# Nanobody against Streptomyces acyl carrier protein

The target is an acyl carrier protein from Streptomyces, and the binder is a nanobody.

Target sequence: MTSSAAPLTTTEGIQTWLRARVSHYVNIPVEQIRIDVRLTDYGMDSLAALTFSGEIEDEYGIEVPATMAWDHPTIVAISVLLRRRIDDAATAS

Starting binder sequence: QVQLVESGGGLVQAGGSLRLSCAASGFTSTTGIRYWYRQAPGKEREWVAAIRLSDGIAEYADSVKGRFTISRDNAKNTVYLQMNSLKPEDTAVYYCYVIRGGNYWGQGTQVTVSA

Structure prediction before any mutation:
Amino acid sequence: MTSSAAPLTTTEGIQTWLRARVSHYVNIPVEQIRIDVRLTDYGMDSLAALTFSGEIEDEYGIEVPATMAWDHPTIVAISVLLRRRIDDAATAS
Amino acid sequence: QVQLVESGGGLVQAGGSLRLSCAASGFTSTTGIRYWYRQAPGKEREWVAAIRLSDGIAEYADSVKGRFTISRDNAKNTVYLQMNSLKPEDTAVYYCYVIRGGNYWGQGTQVTVSA
């Protein structure tokens, strides 16, 4: 994994990264991606959601639930999940 | 280095079955997504199926739902595509694909379905 200077694990860093990835999957400019809007409202389908989950797992070296986009339907909700999983991975290793 | 090798392609009559394999080497993982794509002559490469390695949850393109099944064997670092009720329109080169710090494609295996 190339550590860009940017997998910052702060909430803001995670949210910035998530906005960029959602922008890519739904083909909407990143400046129009809000952290409090449901991903399905941007047109994110089940393949994109599955792809997104795999990219998250690879970028941050963690596991996320297959139901992530249903249980955590916004970028803000996902960032809370990721902070917790990152913290848990740091203490488990 | 990361390598993906597809196998199991061939010539089959319509209505028949084939099972494709994709063996990964140069890494092992129980997380992430493995994909099958296909490319028919003169067409863009299109997604066929995906499986999440951690729990085996899968998604399929509408054109193959009910006929194709993706599965994995994490112990062998291998994913499979079971293709049943094959149709001539399934004729394509089939590729496996993974995202793992980058995009990695296999070289493909030819599937030809004759009427």

Every structure and every verdict on this page was computed by a model; none was measured at the bench. Residues are numbered sequentially along each chain, not by an antibody scheme.

## CDR2 beside Leu50 and Ala66

Round 1 combined three CDR2 substitutions in the binder: Ala50 to Glu, Arg52 to Tyr and Asp55 to Asn. Ala50 had made only slight contact with the target's Leu47 and Leu50, and Asp55 only slight contact with its Ala66. Arg52 did much more: it lay against Leu50 and Ala66, formed a salt bridge with the target's Glu57 and hydrogen-bonded to the backbone of Val64. The likely effect of the trio was that binding got weaker, so the starting design stayed the working design. The variant could not be placed reliably on the target. One plausible factor is that tyrosine has no positive charge to pair with Glu57, though the three changes cannot be separated.

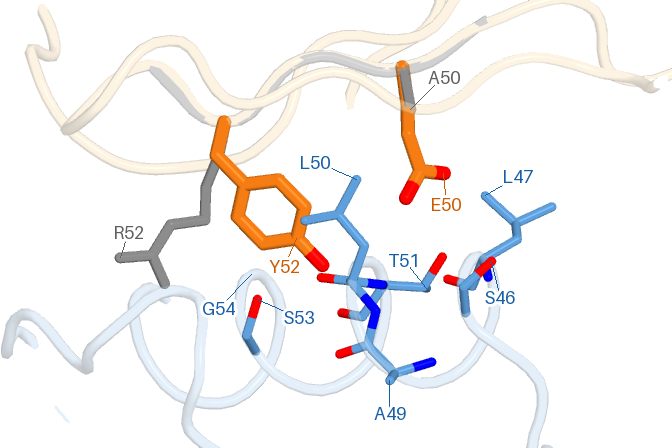
Close-up of Arg52 to Tyr and Ala50 to Glu, laid onto the earlier design's pose, near target residues Ser46, Leu47, Leu50 and Gly54; the old side chains are gray, the new ones orange and the target's residues blue. Dashes in these pictures mark polar contacts in a single prediction; the text follows the consensus of the predictions, so the two can differ.

Round 2 paired Asp55 to Gln with Ile57 to Val, again in CDR2. Asp55 had grazed the target's Ala66, while Ile57 packed against that same alanine. The predicted outcome of the pair was a loss of binding to the target, and neither substitution was kept. No dependable position was predicted for the new side chains. Both changes look modest on paper, and the contacts do not explain the result.

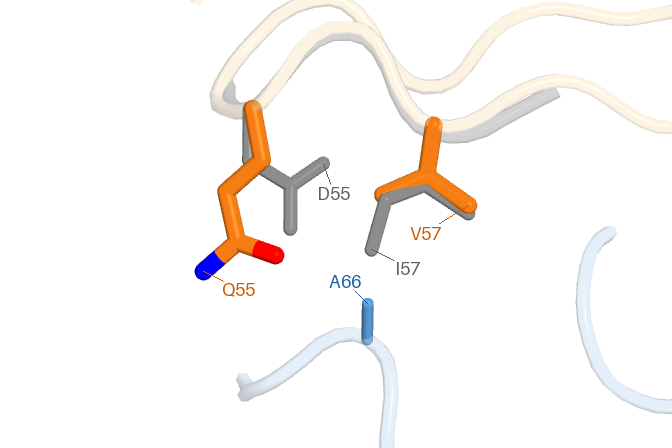
Close-up of Ile57 to Val and Asp55 to Gln, laid onto the earlier design's pose, with the target's Ala66.

Round 3 brought together Thr31 to Val in CDR1 with Arg52 to Ala and Glu59 to Tyr in CDR2. Thr31 had brushed the target's Glu57. Arg52 held its salt bridge and packing contacts, and the binder's Glu59 hydrogen-bonded to Ser46 and packed on Leu50. Think of this set as a predicted downgrade to binding; the working design did not change. The model gave no trustworthy pose. Alanine is short and uncharged, so it probably could not replace what arginine did beside Glu57, but the other two changes may have contributed.

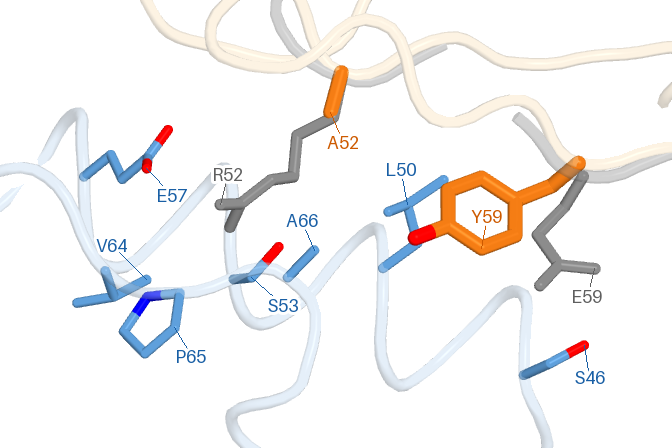
Close-up of Arg52 to Ala and Glu59 to Tyr, laid onto the earlier design's pose, near the target's Ser46, Leu50, Glu57 and Ala66.

Round 4 consisted of Thr30 to Ser and Tyr35 to Glu in CDR1, plus Arg52 to Ser in CDR2. Thr30 had no steady contact with the target, Tyr35 hydrogen-bonded to the target's Thr51, and Arg52 was the same charged anchor as before. As for these three substitutions, the binder was predicted to end up binding worse, and they were dropped. Its placement was again uncertain. Serine is small and neutral, so losing the charge pair with Glu57 is a reasonable suspect, though not an isolated one.

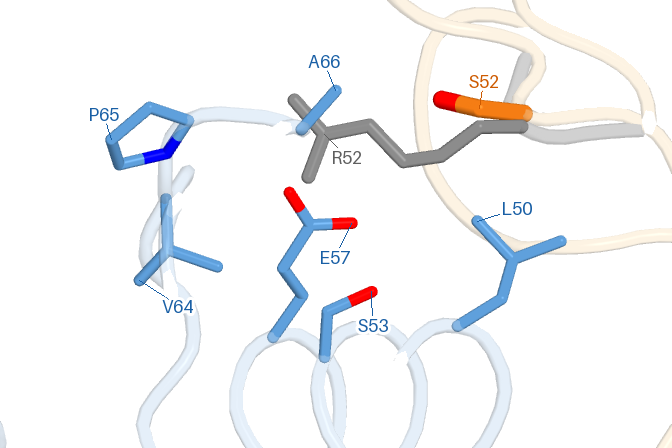
Close-up of Arg52 to Ser, laid onto the earlier design's pose, near the target's Leu50, Ser53, Glu57 and Val64.

Round 5 held a single substitution, Arg52 to Asp. The arginine's contacts were those already described: Leu50, Ala66, Glu57 and the backbone of Val64. By prediction, the change left the hold of the binder on the target looser than in the working design, which therefore stood. No firm pose emerged for Asp52. Here the effect belongs to position 52 alone, and the likely reason is charge: aspartate is negative, as is the target's Glu57, so attraction would give way to repulsion.

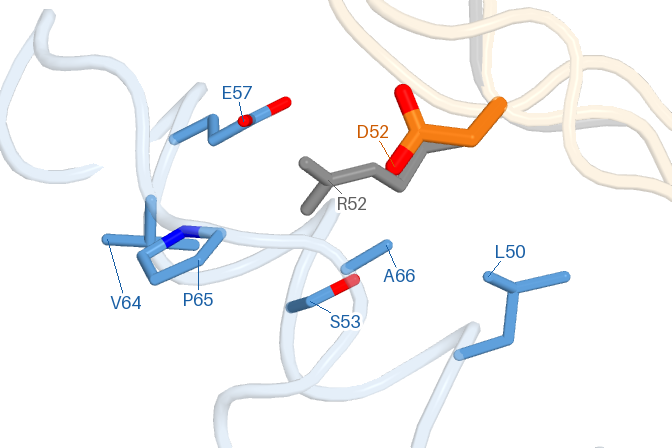
Close-up of Arg52 to Asp, laid onto the earlier design's pose, near the target's Leu50, Glu57, Val64 and Ala66.

## CDR1 and its CDR2 neighbors

Round 6 joined Gly32 to Trp in CDR1 with Glu59 to Ala in CDR2. Gly32 had made slight contact with the target's Glu57; the binder's Glu59 hydrogen-bonded to Ser46 and packed on Leu50. It was this double variant whose binding was assessed, and that binding was predicted to be weaker than the working design's. Both residues reverted. The interface could not be modelled with confidence. Alanine's side chain cannot hydrogen-bond to Ser46, which may have mattered, but the bulky tryptophan arrived at the same time.

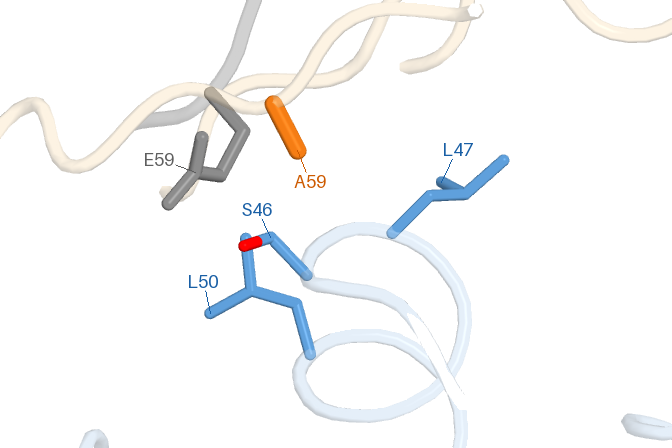
Close-up of Glu59 to Ala, with the target's Ser46, Leu47 and Leu50.

Round 7 changed Ile33 to Thr in CDR1, and Ile99 to Val and Arg100 to Leu in CDR3. Ile33 had packed on the target's Leu50 and Gly54, while Ile99 and Arg100 each touched Asp58 lightly. The likely effect of the three together was that binding got weaker, and the working design carried on unchanged. None of the new residues had a well-defined predicted position. Threonine is more polar than isoleucine and so probably a poorer partner for Leu50, though the CDR3 changes could share the blame.

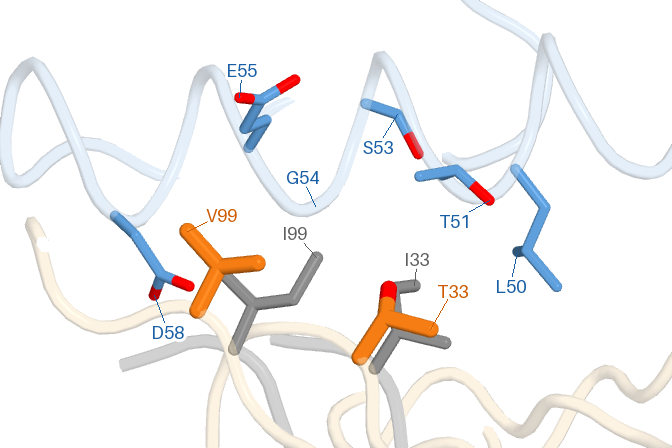
Close-up of Ile33 to Thr and Ile99 to Val, near the target's Leu50, Gly54, Glu55 and Asp58.

Round 8 coupled Gly32 to Tyr with Arg52 to Trp. The glycine had only grazed the target's Glu57, whereas the arginine formed a salt bridge with it and also reached Leu50, Ala66 and the backbone of Val64. The predicted outcome of the pair was a loss of binding to the target, and it went no further. The model did not settle on a pose. Tryptophan offers a large aromatic surface but no positive charge, which may be why it was a poor stand-in; Tyr32 remains a second possible cause.

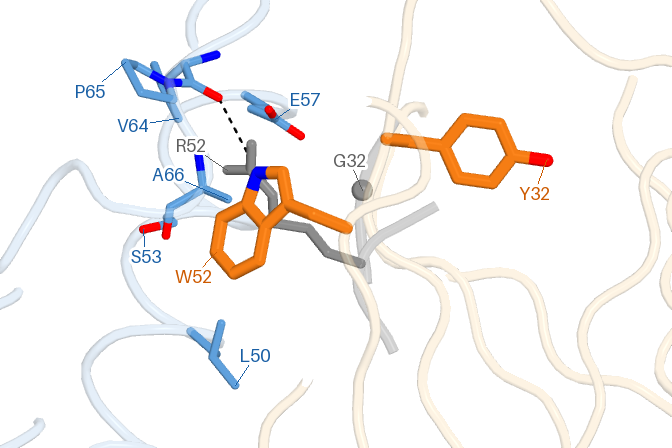
Close-up of Arg52 to Trp and Gly32 to Tyr, near the target's Leu50, Glu57, Val64 and Ala66.

Round 9 stayed within CDR1, with Thr30 to Ile and Gly32 to Val. Thr30 had no lasting contact with the target, and Gly32 had only its slight one with Glu57. Think of the pair as a predicted downgrade to binding; the working design was retained. The variant's pose was unreliable. So little contact was at stake that it cannot explain the result, although glycine, having no side chain, may suit position 32 because it takes up so little room.

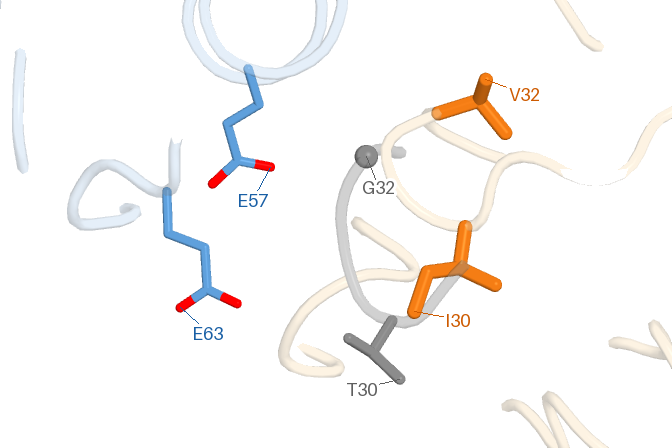
Close-up of Gly32 to Val and Thr30 to Ile, with the target's Glu57 and Glu63.

Round 10 introduced Thr30 to Asn, Arg52 to Asn and Asp55 to Tyr. Thr30 was free of steady contacts, Asp55 lightly touched the target's Ala66, and Arg52 supplied the salt bridge with Glu57 along with its packing. As for this trio, the binder was expected to end up binding worse, and the substitutions were not adopted. Its arrangement on the target was left unresolved. Asparagine is polar but neutral, so it probably could not make up for the lost charge pair; the other two changes blur that reading.

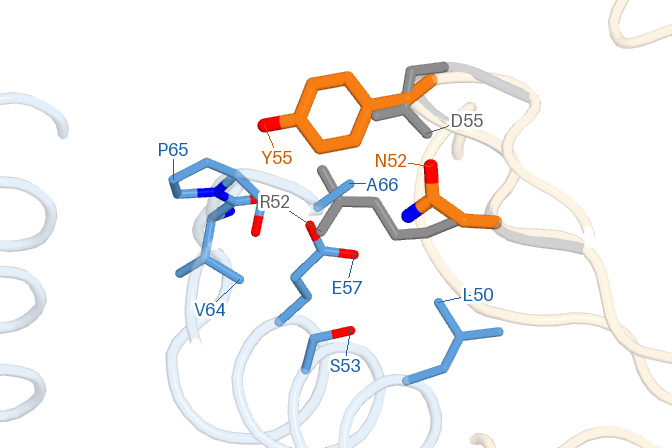
Close-up of Arg52 to Asn and Asp55 to Tyr, laid onto the earlier design's pose, near the target's Leu50, Glu57, Val64 and Ala66.

Round 11 put three substitutions into CDR1: Thr30 to Ser, Gly32 to Tyr and Ile33 to Val. Of the original residues, only Ile33 had packed firmly, on the target's Leu50 and Gly54; Gly32 touched Glu57 slightly and Thr30 nothing steadily. By prediction, the set left the binder's hold on the target looser than before, and the working design was kept. There was no clear pose to read. Valine is still hydrophobic but smaller than isoleucine, so it may have filled the space less well, yet Tyr32 could equally be responsible.

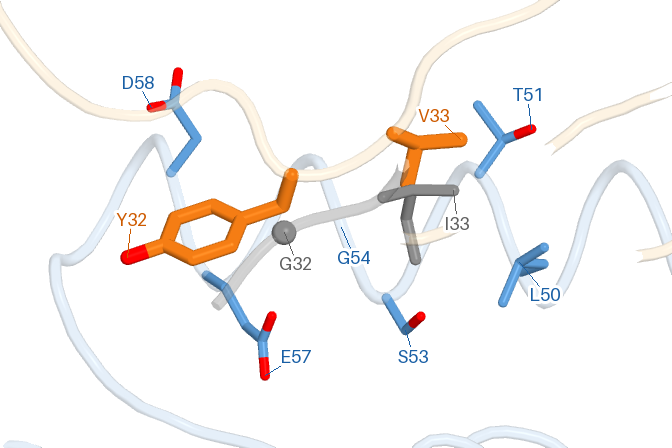
Close-up of Ile33 to Val and Gly32 to Tyr, near the target's Leu50, Gly54, Glu57 and Asp58.

## CDR3 near Asp58

Round 12 made one substitution, Ile99 to Tyr. The isoleucine had made slight contact with the target's Asp58. It was the Tyr99 variant whose binding was assessed, and that binding was predicted to be stronger than the working design's. Tyr99 became part of the new working design. It now lightly touched the target's Arg21 and Glu55. Tyrosine is larger than isoleucine and carries a polar hydroxyl, which may suit these charged neighbors better, though such slight contacts explain only part of the gain.

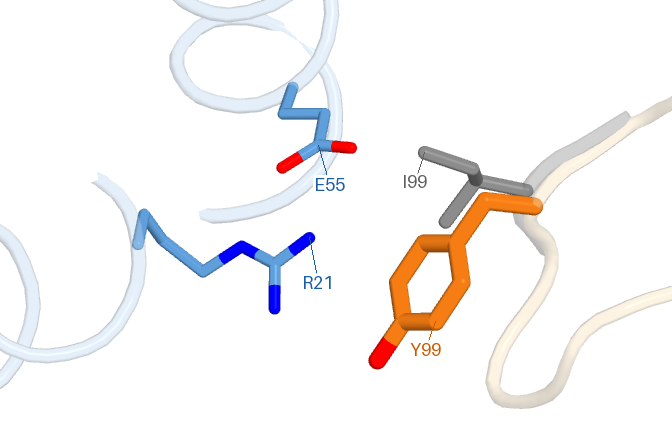
Close-up of Ile99 to Tyr, with the old binder laid onto the new pose, beside the target's Arg21 and Glu55.

Round 13 mixed Gly32 to Arg, Arg52 to Glu and Tyr99 to Phe. In the updated design, Gly32 lightly touched the target's Gly54 and Asp58, and Tyr99 touched Arg21 and Glu55. Arg52 kept its earlier contacts and also hydrogen-bonded to Ser53. The likely effect of the three was that binding got far weaker, and all were discarded. No credible pose was predicted. Glu52 would set a negative charge against the target's Glu57, a probable cost, but the size of the drop cannot be assigned to one residue.

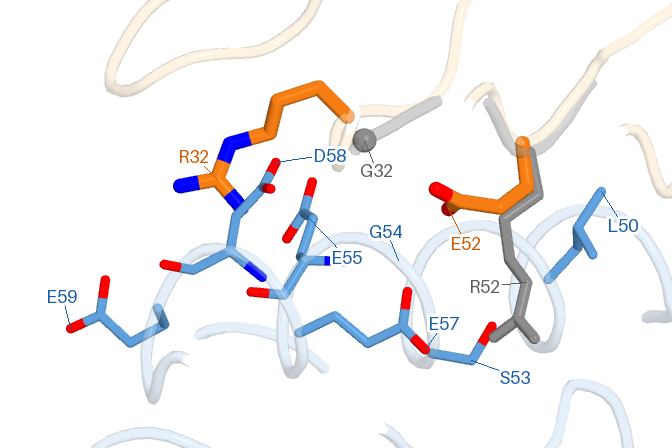
Close-up of Arg52 to Glu and Gly32 to Arg, laid onto the earlier design's pose, near the target's Leu50, Glu57, Asp58 and Glu59.

Round 14 comprised Ser29 to Pro and Thr31 to Val in CDR1, and Gly101 to Arg in CDR3. Ser29 and Gly101 had no steady target contact, while Thr31 hydrogen-bonded to the target's Asp58. The predicted outcome of the trio was a gain in binding to the target, and all three substitutions were carried forward. Pro29 still touched nothing steadily, and Val31 packed on Asp58 without the hydrogen bond. Arg101 formed a salt bridge with the target's Glu59, Arg100 formed one with Asp58, and Tyr99 now packed on Glu55. The added positive charge beside an acidic patch is the likeliest help, although no single change was tested alone.

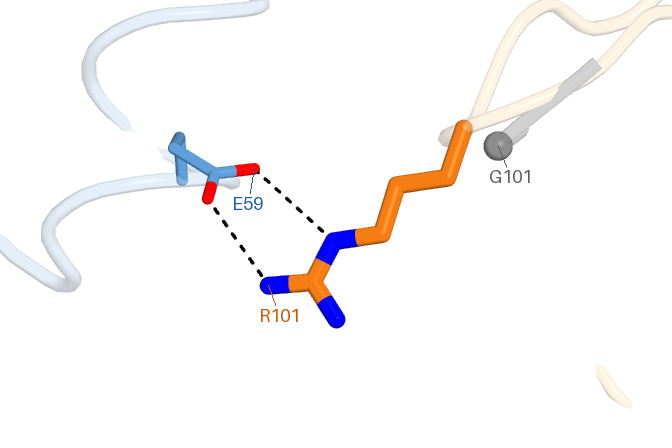
Close-up of Gly101 to Arg, with the target's Glu59.

## CDR2 loop and the Thr51 contact

Round 15 tested Asp55 to Ser by itself. Asp55 still had only its slight contact with the target's Ala66. Think of this substitution as a large predicted downgrade to binding; Asp55 was retained. Ser55 had no confidently predicted place at the interface. The result does belong to this position, but so small a contact does not explain so large a loss.

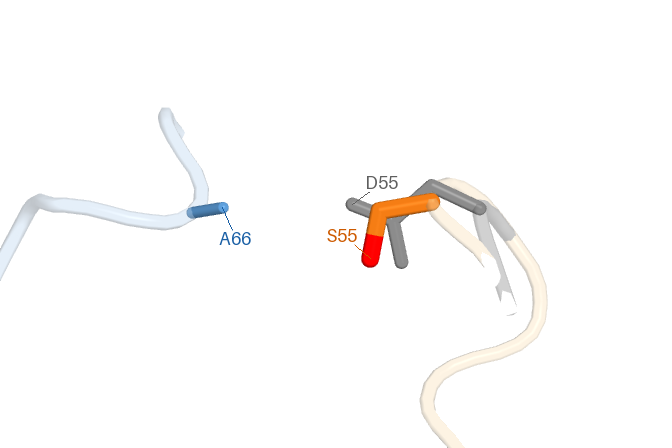
Close-up of Asp55 to Ser, with the target's Ala66.

Round 16 paired Gly32 to Asn in CDR1 with Ser54 to Thr in CDR2. Gly32 had lightly touched the target's Gly54 and Asp58, and the binder's Ser54 hydrogen-bonded to Glu57. As for this pair, the binder was predicted to end up binding worse, and the working design held. Asn32 hydrogen-bonded to Asp58 through both backbone and side chain, and Thr54 kept its hydrogen bond while packing on Glu57 and Glu63. Elsewhere, Arg52 no longer packed on Gly54 and Arg100 lost its salt bridge with Asp58. That lost charge pair may have outweighed the new contacts.

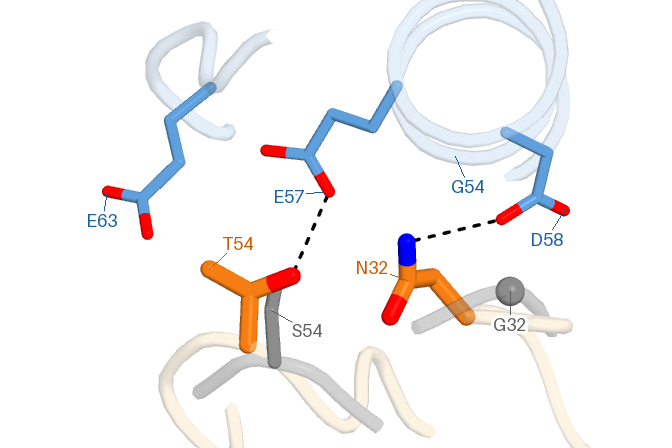
Close-up of Gly32 to Asn and Ser54 to Thr, near the target's Gly54, Glu57, Asp58 and Glu63.

Round 17 combined Tyr35 to His in CDR1 with Ile57 to Glu in CDR2. Tyr35 had hydrogen-bonded to and packed on the target's Thr51, and Ile57 packed on its Leu50. By prediction, the pair left the binder's hold on the target far tighter than before, and the variant became the working design. His35 still packed on Thr51 but without the hydrogen bond, and the binder's new Glu57 only skimmed Leu50 and Ala66. These contacts are, if anything, thinner than the old ones, so they do not explain the gain, nor do they show which substitution mattered.

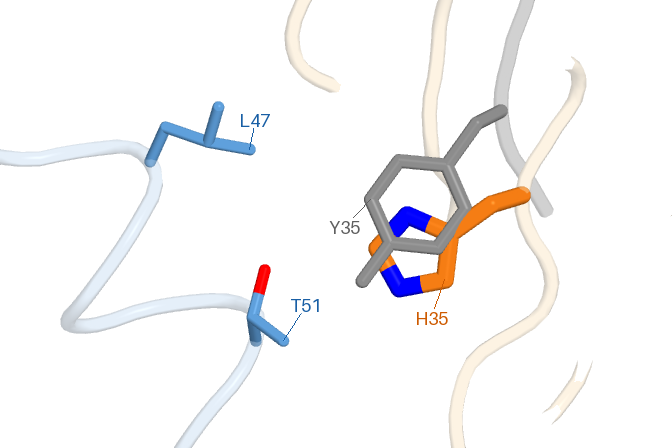
Close-up of Tyr35 to His, with the target's Leu47 and Thr51.

Round 18 replaced Ala50 with Pro. Ala50 had made slight contact with the target's Leu50. It was the Pro50 variant whose binding was assessed, and that binding was predicted to be weaker than the working design's, so Ala50 remained. Pro50 lightly touched both Leu47 and Leu50, Val31 gained packing on Glu63, and the binder's Glu57 packed on Leu50. In exchange, Ser54 lost its hydrogen bond to the target's Glu57, and the binder's Glu59 lost its hydrogen bond and packing with Ser46. Those lost polar links are the likelier reason for the decline.

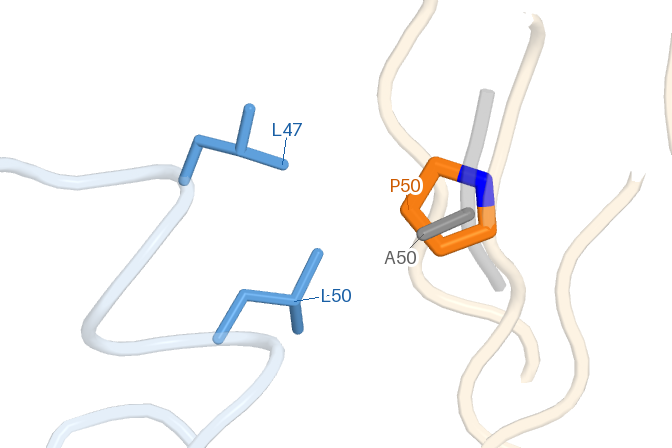
Close-up of Ala50 to Pro, with the target's Leu47 and Leu50.

## The final design

The best design overall was the one from round 17, predicted to bind far better than the start. It carries Ser29 to Pro, Thr31 to Val, Tyr35 to His, Ile57 to Glu, Ile99 to Tyr and Gly101 to Arg.

Final binder sequence: QVQLVESGGGLVQAGGSLRLSCAASGFTPTVGIRHWYRQAPGKEREWVAAIRLSDGEAEYADSVKGRFTISRDNAKNTVYLQMNSLKPEDTAVYYCYVYRRGNYWGQGTQVTVSA

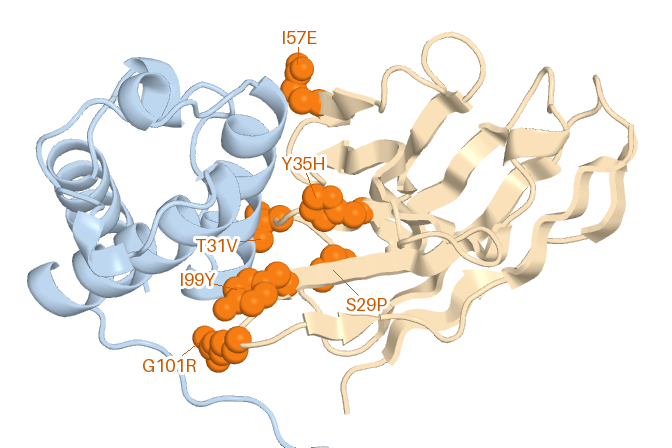
The whole final complex, with the target in pale blue, the binder in pale orange and the side chains that differ from the start shown as orange spheres.

## What this target wants from a binder

The target offers a small greasy surface, centered on Leu47, Leu50 and Ala66, beside an acidic stretch that includes Glu55, Glu57, Asp58 and Glu59. The predictions favor a binder that meets both.

Position 52 wants arginine. It reaches the greasy surface and pairs with the target's Glu57; seven replacements all came out worse, although only aspartate was tested alone. Arginines also serve the acidic stretch elsewhere in the final model: Arg34 forms a salt bridge with Asp58, Arg101 forms one with Glu59, and Arg100 packs on Asp58 and hydrogen-bonds to its backbone. The case for Arg101 rests on a group of changes.

Position 33 appears to want a full-sized hydrophobic residue such as isoleucine, and Trp47, never altered, packs on Leu47. Glu59 of the binder seems worth keeping for its link to Ser46. At position 99, tyrosine has the support of a single-substitution test.

Glycine looks best at position 32, where every side chain tried came with a predicted loss, always alongside other changes. Asp55 should stay: serine alone was predicted to be very costly, for reasons the contacts do not show. Proline at position 50 is also best avoided. His35 and Glu57 in the binder are worth keeping as a pair, since their separate effects are unknown.

Above all, the predictions advise against placing a negative charge at position 52, opposite the target's Glu57, and against giving up established charge pairs for a few extra light contacts.